The target is a colicin D immunity protein domain-containing protein from Halobacteria.

Target sequence: MNEEYVRKYTDLIREFVRGEVTATEFSTKYMNEFLDDDEIPDDEVFESLDYLFVEADAYCGPELRDDVIGGIGEAELEASATEVLEELNELLDENDR

Starting binder: NEELSEEELEEEKEIVEEIKEELVEEFERLIRENKDDSEEAKDIYFDFMPLVRQIFQPFAPVVSAESLKAFLSKLRRIYLSIQR

In silico complex, binder last:
Amino acid sequence: MNEEYVRKYTDLIREFVRGEVTATEFSTKYMNEFLDDDEIPDDEVFESLDYLFVEADAYCGPELRDDVIGGIGEAELEASATEVLEELNELLDENDR
Amino acid sequence: NEELSEEELEEEKEIVEEIKEELVEEFERLIRENKDDSEEAKDIYFDFMPLVRQIFQPFAPVVSAESLKAFLSKLRRIYLSIQR
Repeated sequence: MNEEYVRKYTDLIREFVRGEVTATEFSTKYMNEFLDDDEIPDDEVFESLDYLFVEADAYCGPELRDDVIGGIGEAELEASATEVLEELNELLDENDR
Repeated sequence: NEELSEEELEEEKEIVEEIKEELVEEFERLIRENKDDSEEAKDIYFDFMPLVRQIFQPFAPVVSAESLKAFLSKLRRIYLSIQR
């Protein structure tokens, strides 16, 4: 597992979880980073990152949420980001052993 | 009126599957045509995903959030297979 690769995502996710960026800023940055990415990570890392991409893509403001199938709000995105951050940190810890 | 019979639901499911097939073909073609221009390919991706959601909005009873998520993931994997 490439730890530098994973840490660029955990750093970005942590900013959002800590409230340092808004949900809109996070979802935009995250999706752009993921699509600009030119590496293929291990399957476990990819699955976690792809899951969060689905959530970031589904994020919409309260004005549009009822008009979007599967749209989620900020609280739901934060919960998913927290879960993914924990998963990636666990993978990083396992790799250091 | 607002409720669909079992026959009408089955017809809508068939229409949804045909639309999915057409969307996959169109999306893959657009991304492949622009595989050497990563910024254009990314612009196409971000334009296409809201269009897909908009197209399936009228089919909400037949297209679940989970089904739509799976379909969007399929398109994303096509994008990544070409770009990465």

All structures and binding outcomes here are computed predictions, not measurements.

The first variant makes the binder mutations V63→T, R76→K, R77→S and R84→K, and its predicted affinity is severely compromised. In the starting design, R76 lies against target F34 and F53, both R76 and R77 form salt bridges with target D50, and R84 hydrogen-bonds to the target's E39 backbone. The variant cannot be placed reliably, so the loss of these arginines is only a plausible cause.

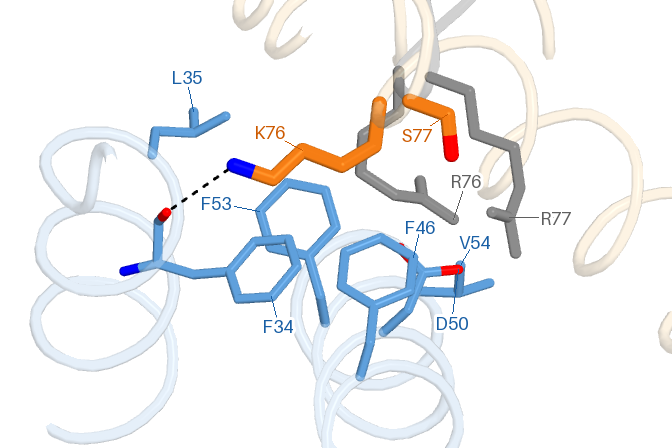
R76→K and R77→S near target F34, D50 and F53, with old side chains in gray, new ones in orange and target residues in blue. Throughout, dashed lines are the polar contacts of just the one model drawn; the text counts only contacts that most of the models share.

Relative to the starting design, S64→P, R76→K, Y79→K and R84→I greatly weaken the predicted association. Again no dependable binding mode emerges. Binder Y79 originally rests on target L35, where lysine may be a poor substitute for a ring, and isoleucine lacks the side-chain hydrogen bonding that R84 offers the target's acidic loop.

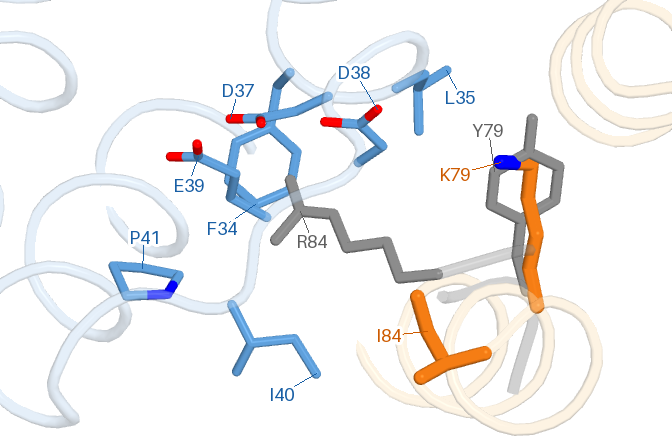
R84→I and Y79→K, laid onto the earlier design's pose, near target L35, D38, E39 and I40.

The predicted effect of Y45→V, F56→M, A65→E and R76→Y on affinity is detrimental. Binder V45 still reaches target L35 but loses F53. Y76 hydrogen-bonds to target D57 and touches F53 and V54, but gives up F34 and the D50 salt bridge. Poorer coverage of the target's phenylalanines may be responsible, as binder positions 56 and 65 only graze the surface.

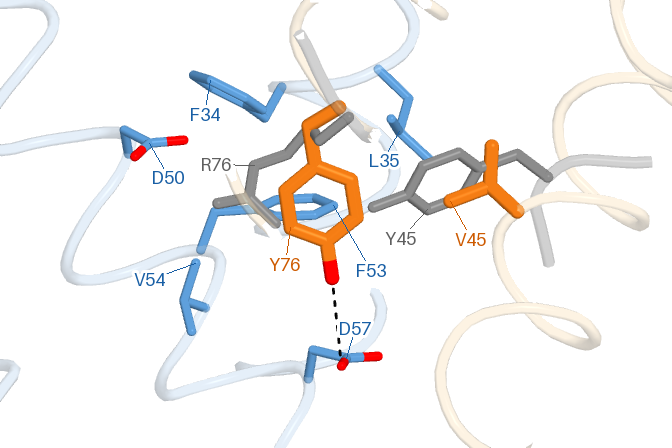
R76→Y and Y45→V near target F34, L35, D50, F53 and D57.

Predicted affinity after S38→K, Y45→F, F46→L and F56→L stands far above that of the starting design. Where serine had no lasting contact, binder K38 forms a salt bridge with target D38 and a hydrogen bond to the D36 backbone. In the same helix, F45 keeps target L35 and F53, while L46 keeps M31 and L35 but leaves N32. Elsewhere, binder M49 meets target D57 and V63 meets target I69. Added charge pairing and a better hydrophobic fit could both contribute. All four mutations are carried forward as the best design so far.

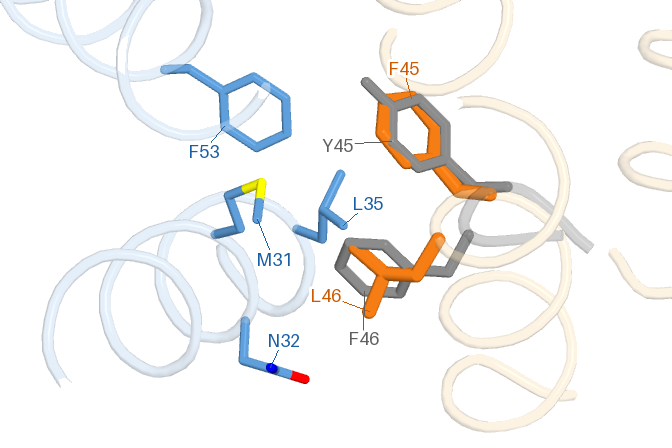
F46→L and Y45→F near target M31, N32, L35 and F53.

With K42→E, M49→W, R53→Y and Q57→Y, modelled affinity is badly compromised, and the binder finds no reliable placement. The mutations remove the salt bridges from binder K42 to target D36 and from binder R53 to target D57. Charge repulsion at D36 and crowding by three new aromatic rings are both possible causes.

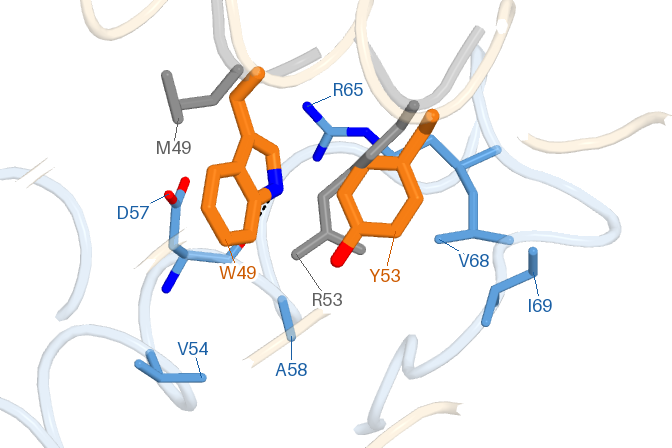
R53→Y and M49→W near target D57, A58, V68 and I69.

Compared with the best design so far, M49→Q and S64→Y sharply weaken the predicted association, leaving the binding mode uncertain. Binder M49 had lain against target D57, while S64 only brushed target I69. Either a more polar residue at 49 or a bulky one in the loop could disturb the fit.

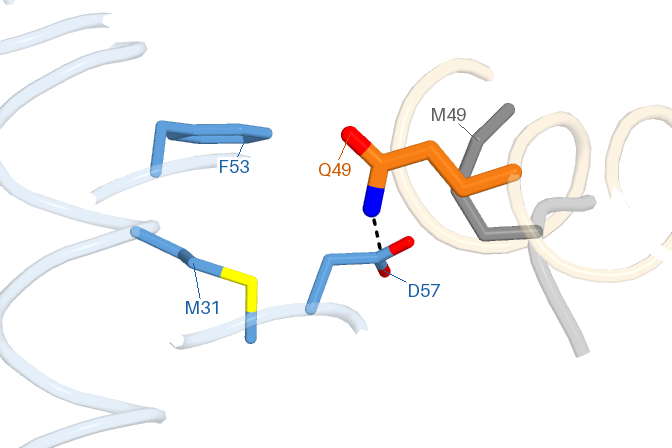
M49→Q near target M31, F53 and D57.

For K38→Q and R76→L, the expected effect on affinity is beneficial. Binder L76, in the third helix, keeps target F34 and F53 while dropping the D50 salt bridge, and binder S73 now hydrogen-bonds to D50. Q38 trades lysine's contacts for a hydrogen bond to the target's L35 backbone. A gain despite these lost salt bridges suggests that the aromatic patch prefers leucine to a charged side chain. This variant becomes the best design so far.

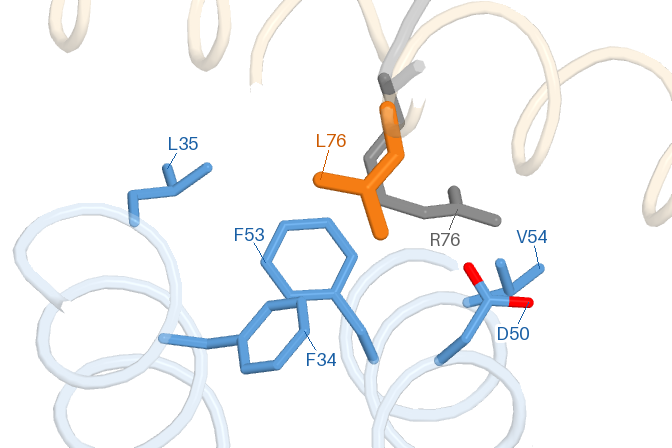
R76→L near target F34, D50 and F53.

After Q38→R, F45→L, R53→K and K69→W, computed affinity stands far below that of the best design so far. Binder K53 retains the salt bridge with target D57, but loses arginine's contacts with A58 and V68 and its hydrogen bond to the I69 backbone. Binder W69 touches target Y51 and V54 but forfeits the E55 salt bridge. R38 pairs with target D38, and L45 keeps the ring's partners. The losses at 53 and 69 are the most visible suspects.

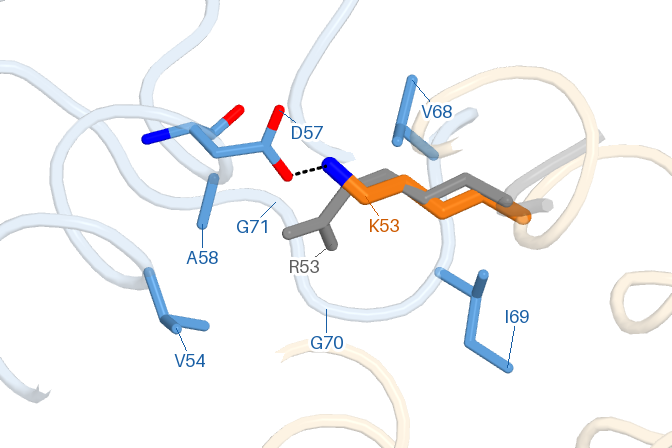
R53→K near target D57, A58, V68 and I69.

Predicted affinity is compromised with L9→K and L68→F. Binder position 9 makes no lasting target contact, and F68 sits against target I69 as leucine did. Binder R53 loses target A58, but the contacts do little to explain the decline.

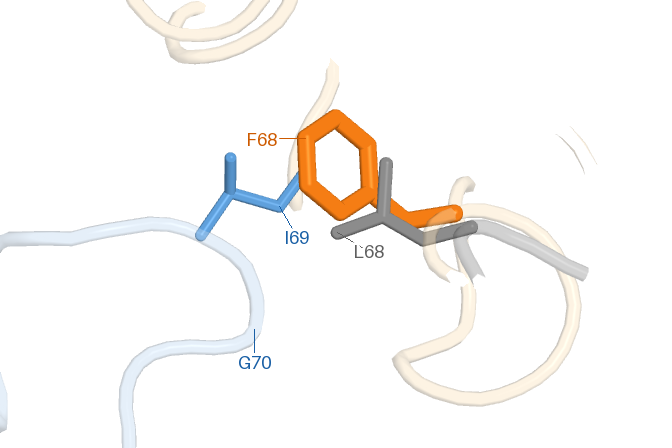
L68→F near target I69 and G70.

Relative to the best design so far, L72→I and Q83→M leave the predicted association about the same, and neither is kept. Binder I72 only skims target V54, which leucine contacted more fully, and position 83 stays clear of the target. The looser contact appears tolerable.

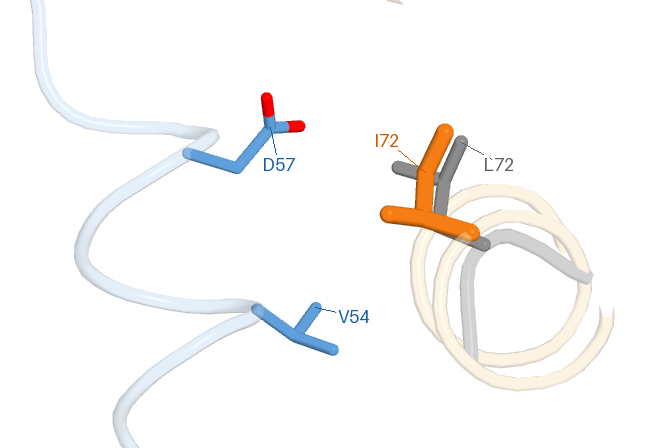
L72→I near target V54 and D57.

From E3→N and Q38→K, essentially no effect on affinity is expected, so neither is adopted. Binder position 3 does not engage the target, and K38 regains its salt bridge with target D38. Since lysine and glutamine perform alike here, the earlier gain from K38→Q and R76→L probably comes from the leucine.

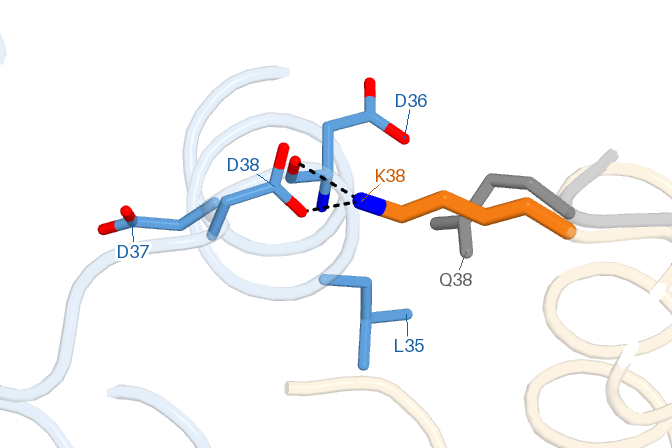
Q38→K near target L35, D36 and D38.

Predicted affinity after L4→E, K35→R, M49→I and P58→M falls below that of the best design so far. Of these binder positions, only 49 touches the target, and isoleucine merely grazes target M31, F53 and D57. Binder R53 also loses some contact with target A58 and I69. Methionine's long, flexible side chain may fit better, although removing a loop proline could matter too.

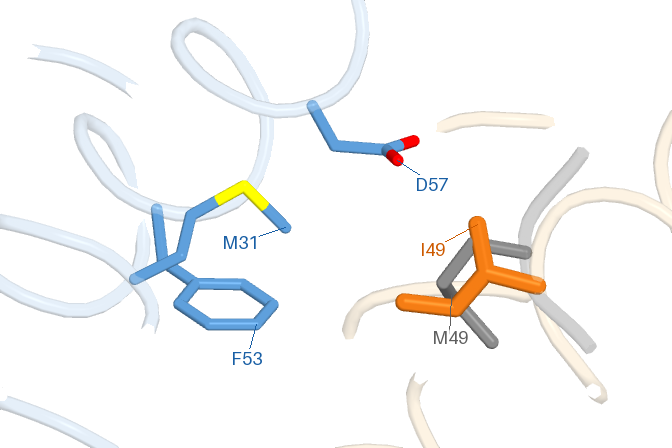
M49→I near target M31, F53 and D57.

With F45→V and Y79→I, computed affinity is heavily compromised. Binder V45 still meets target L35 and F53, but I79 scarcely reaches L35. Binder L76 also loses target F34, and R77 loses its salt bridges with target E47 and D50. Replacing both rings around L35 with smaller, branched side chains seems to unsettle the third helix's contacts.

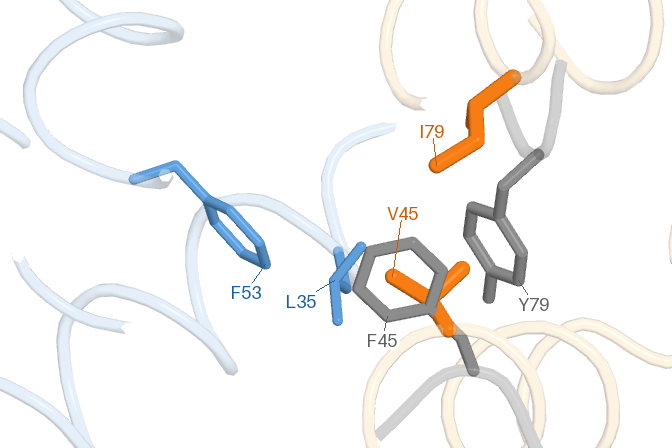
F45→V and Y79→I near target L35 and F53.

Against the best design so far, F45→Y, L46→A, L76→K and R84→E strongly weaken the modelled association, and no trustworthy complex results. Binder R84 had formed a salt bridge with target D37 and hydrogen bonds to the backbone of target F34, D37 and E39, so glutamate there is likely to be repelled. Alanine also offers less surface to target L35, and lysine brings charge back beside target F34 and F53.

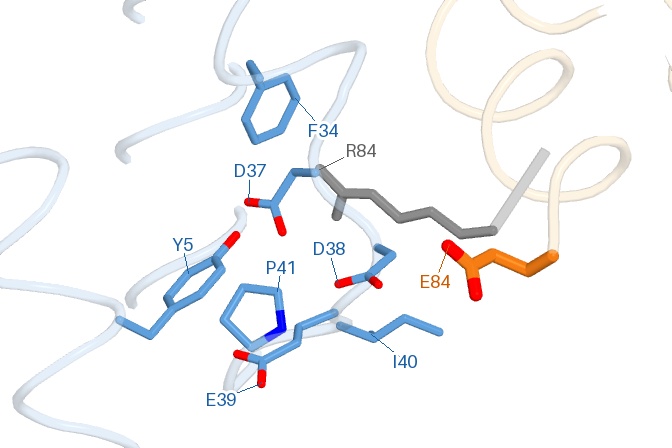
R84→E, laid onto the earlier design's pose, near target F34, D37, D38 and E39.

The predicted effect of K42→R, L56→N, V63→L and S73→D is strongly detrimental. Binder D73 replaces a hydrogen bond to target D50 with a negative charge beside it, a likely source of repulsion. R42 keeps the salt bridge with target D36 but loses the N32 hydrogen bond. Target I69 also loses contact with binder R53 and Q57 and is only grazed by L63, so the cause may be shared.

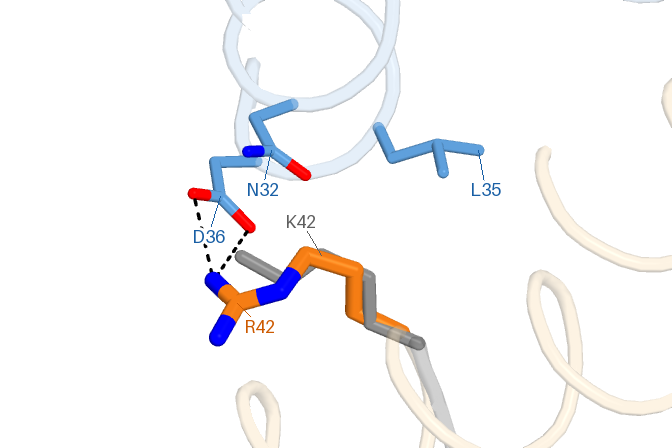
K42→R near target N32, L35 and D36.

After Q38→R and E39→Q, expected affinity stands about level with that of the best design so far, which is retained. Binder R38 forms a salt bridge with target D38, and Q39 removes a negative charge near target D36. Both look favorable, but electrostatics at this edge of the interface apparently count for little.

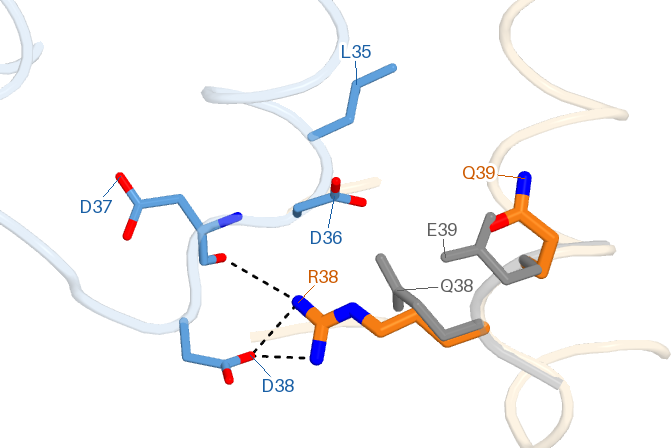
Q38→R and E39→Q near target D36, D37 and D38.

Predicted affinity with A60→L and L80→A is severely compromised. Binder L80 had rested on target F34 and F46, and alanine reaches neither, probably leaving a hydrophobic gap. L60 still touches target I69, but binder Q57 loses its hold on that residue, so the loop mutation may also contribute.

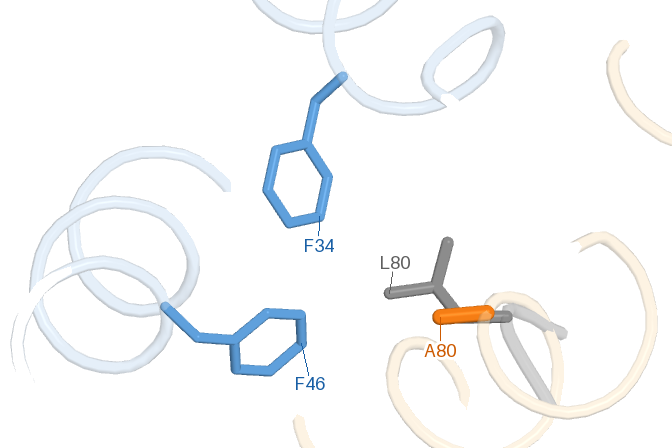
L80→A near target F34 and F46.

Relative to the best design so far, L46→Q, Q57→H, A60→M and K69→N greatly weaken the computed association. Binder Q46 gains a hydrogen bond to target N32 but sets a polar group beside L35. H57 loses the hydrogen bond to the target's I69 backbone, M60 leaves the interface, and N69 loses the salt bridge with target E55. Any of these could account for part of the drop.

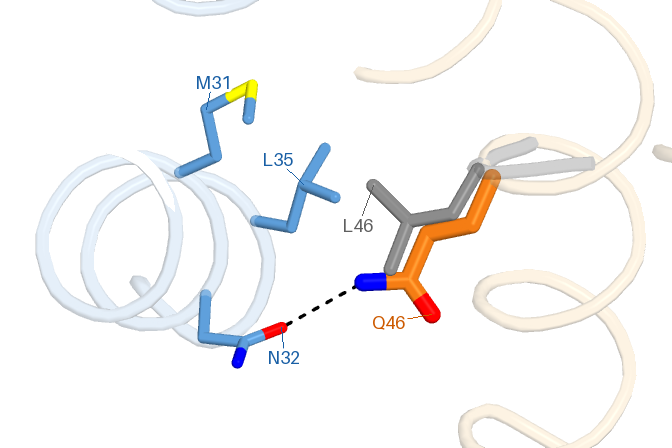
L46→Q near target M31, N32 and L35.

The best design overall comes from the K38→Q and R76→L variant. It differs from the start by S38→Q, Y45→F, F46→L, F56→L and R76→L, and is predicted to bind far better, with a confidently modelled interface.

Final binder: NEELSEEELEEEKEIVEEIKEELVEEFERLIRENKDDQEEAKDIFLDFMPLVRQILQPFAPVVSAESLKAFLSKLLRIYLSIQR

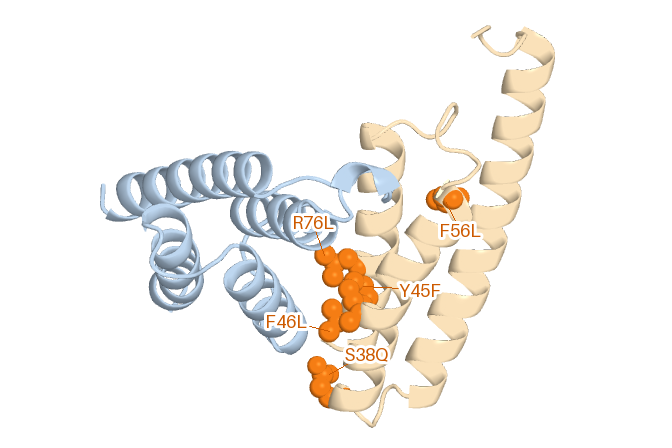
The final complex, with the target in pale blue, the binder in pale orange and side chains that differ from the start as orange spheres.

The predictions favor a binder whose second and third helices cover the target's F34, L35, F46 and F53 with hydrophobic side chains: rings at binder positions 45 and 79, and leucines at 46, 76 and 80. Beside this patch, they favor binder M49 against target D57, and Q57, A60, V63 and L68 around target I69.

The target's acidic residues are met by binder K42 at D36, R53 at D57, K69 at E55, R77 at E47 and D50, and R84 at D37, with a neutral S73 beside D50. Binder position 38 accepts glutamine, lysine or arginine, and extra charge pairing there brings no predicted gain. Most mutations are tested only in combination, but the predictions argue against shrinking the hydrophobic side chains, putting lysine at 76, replacing R53, or placing acids at binder positions 42, 73 and 84.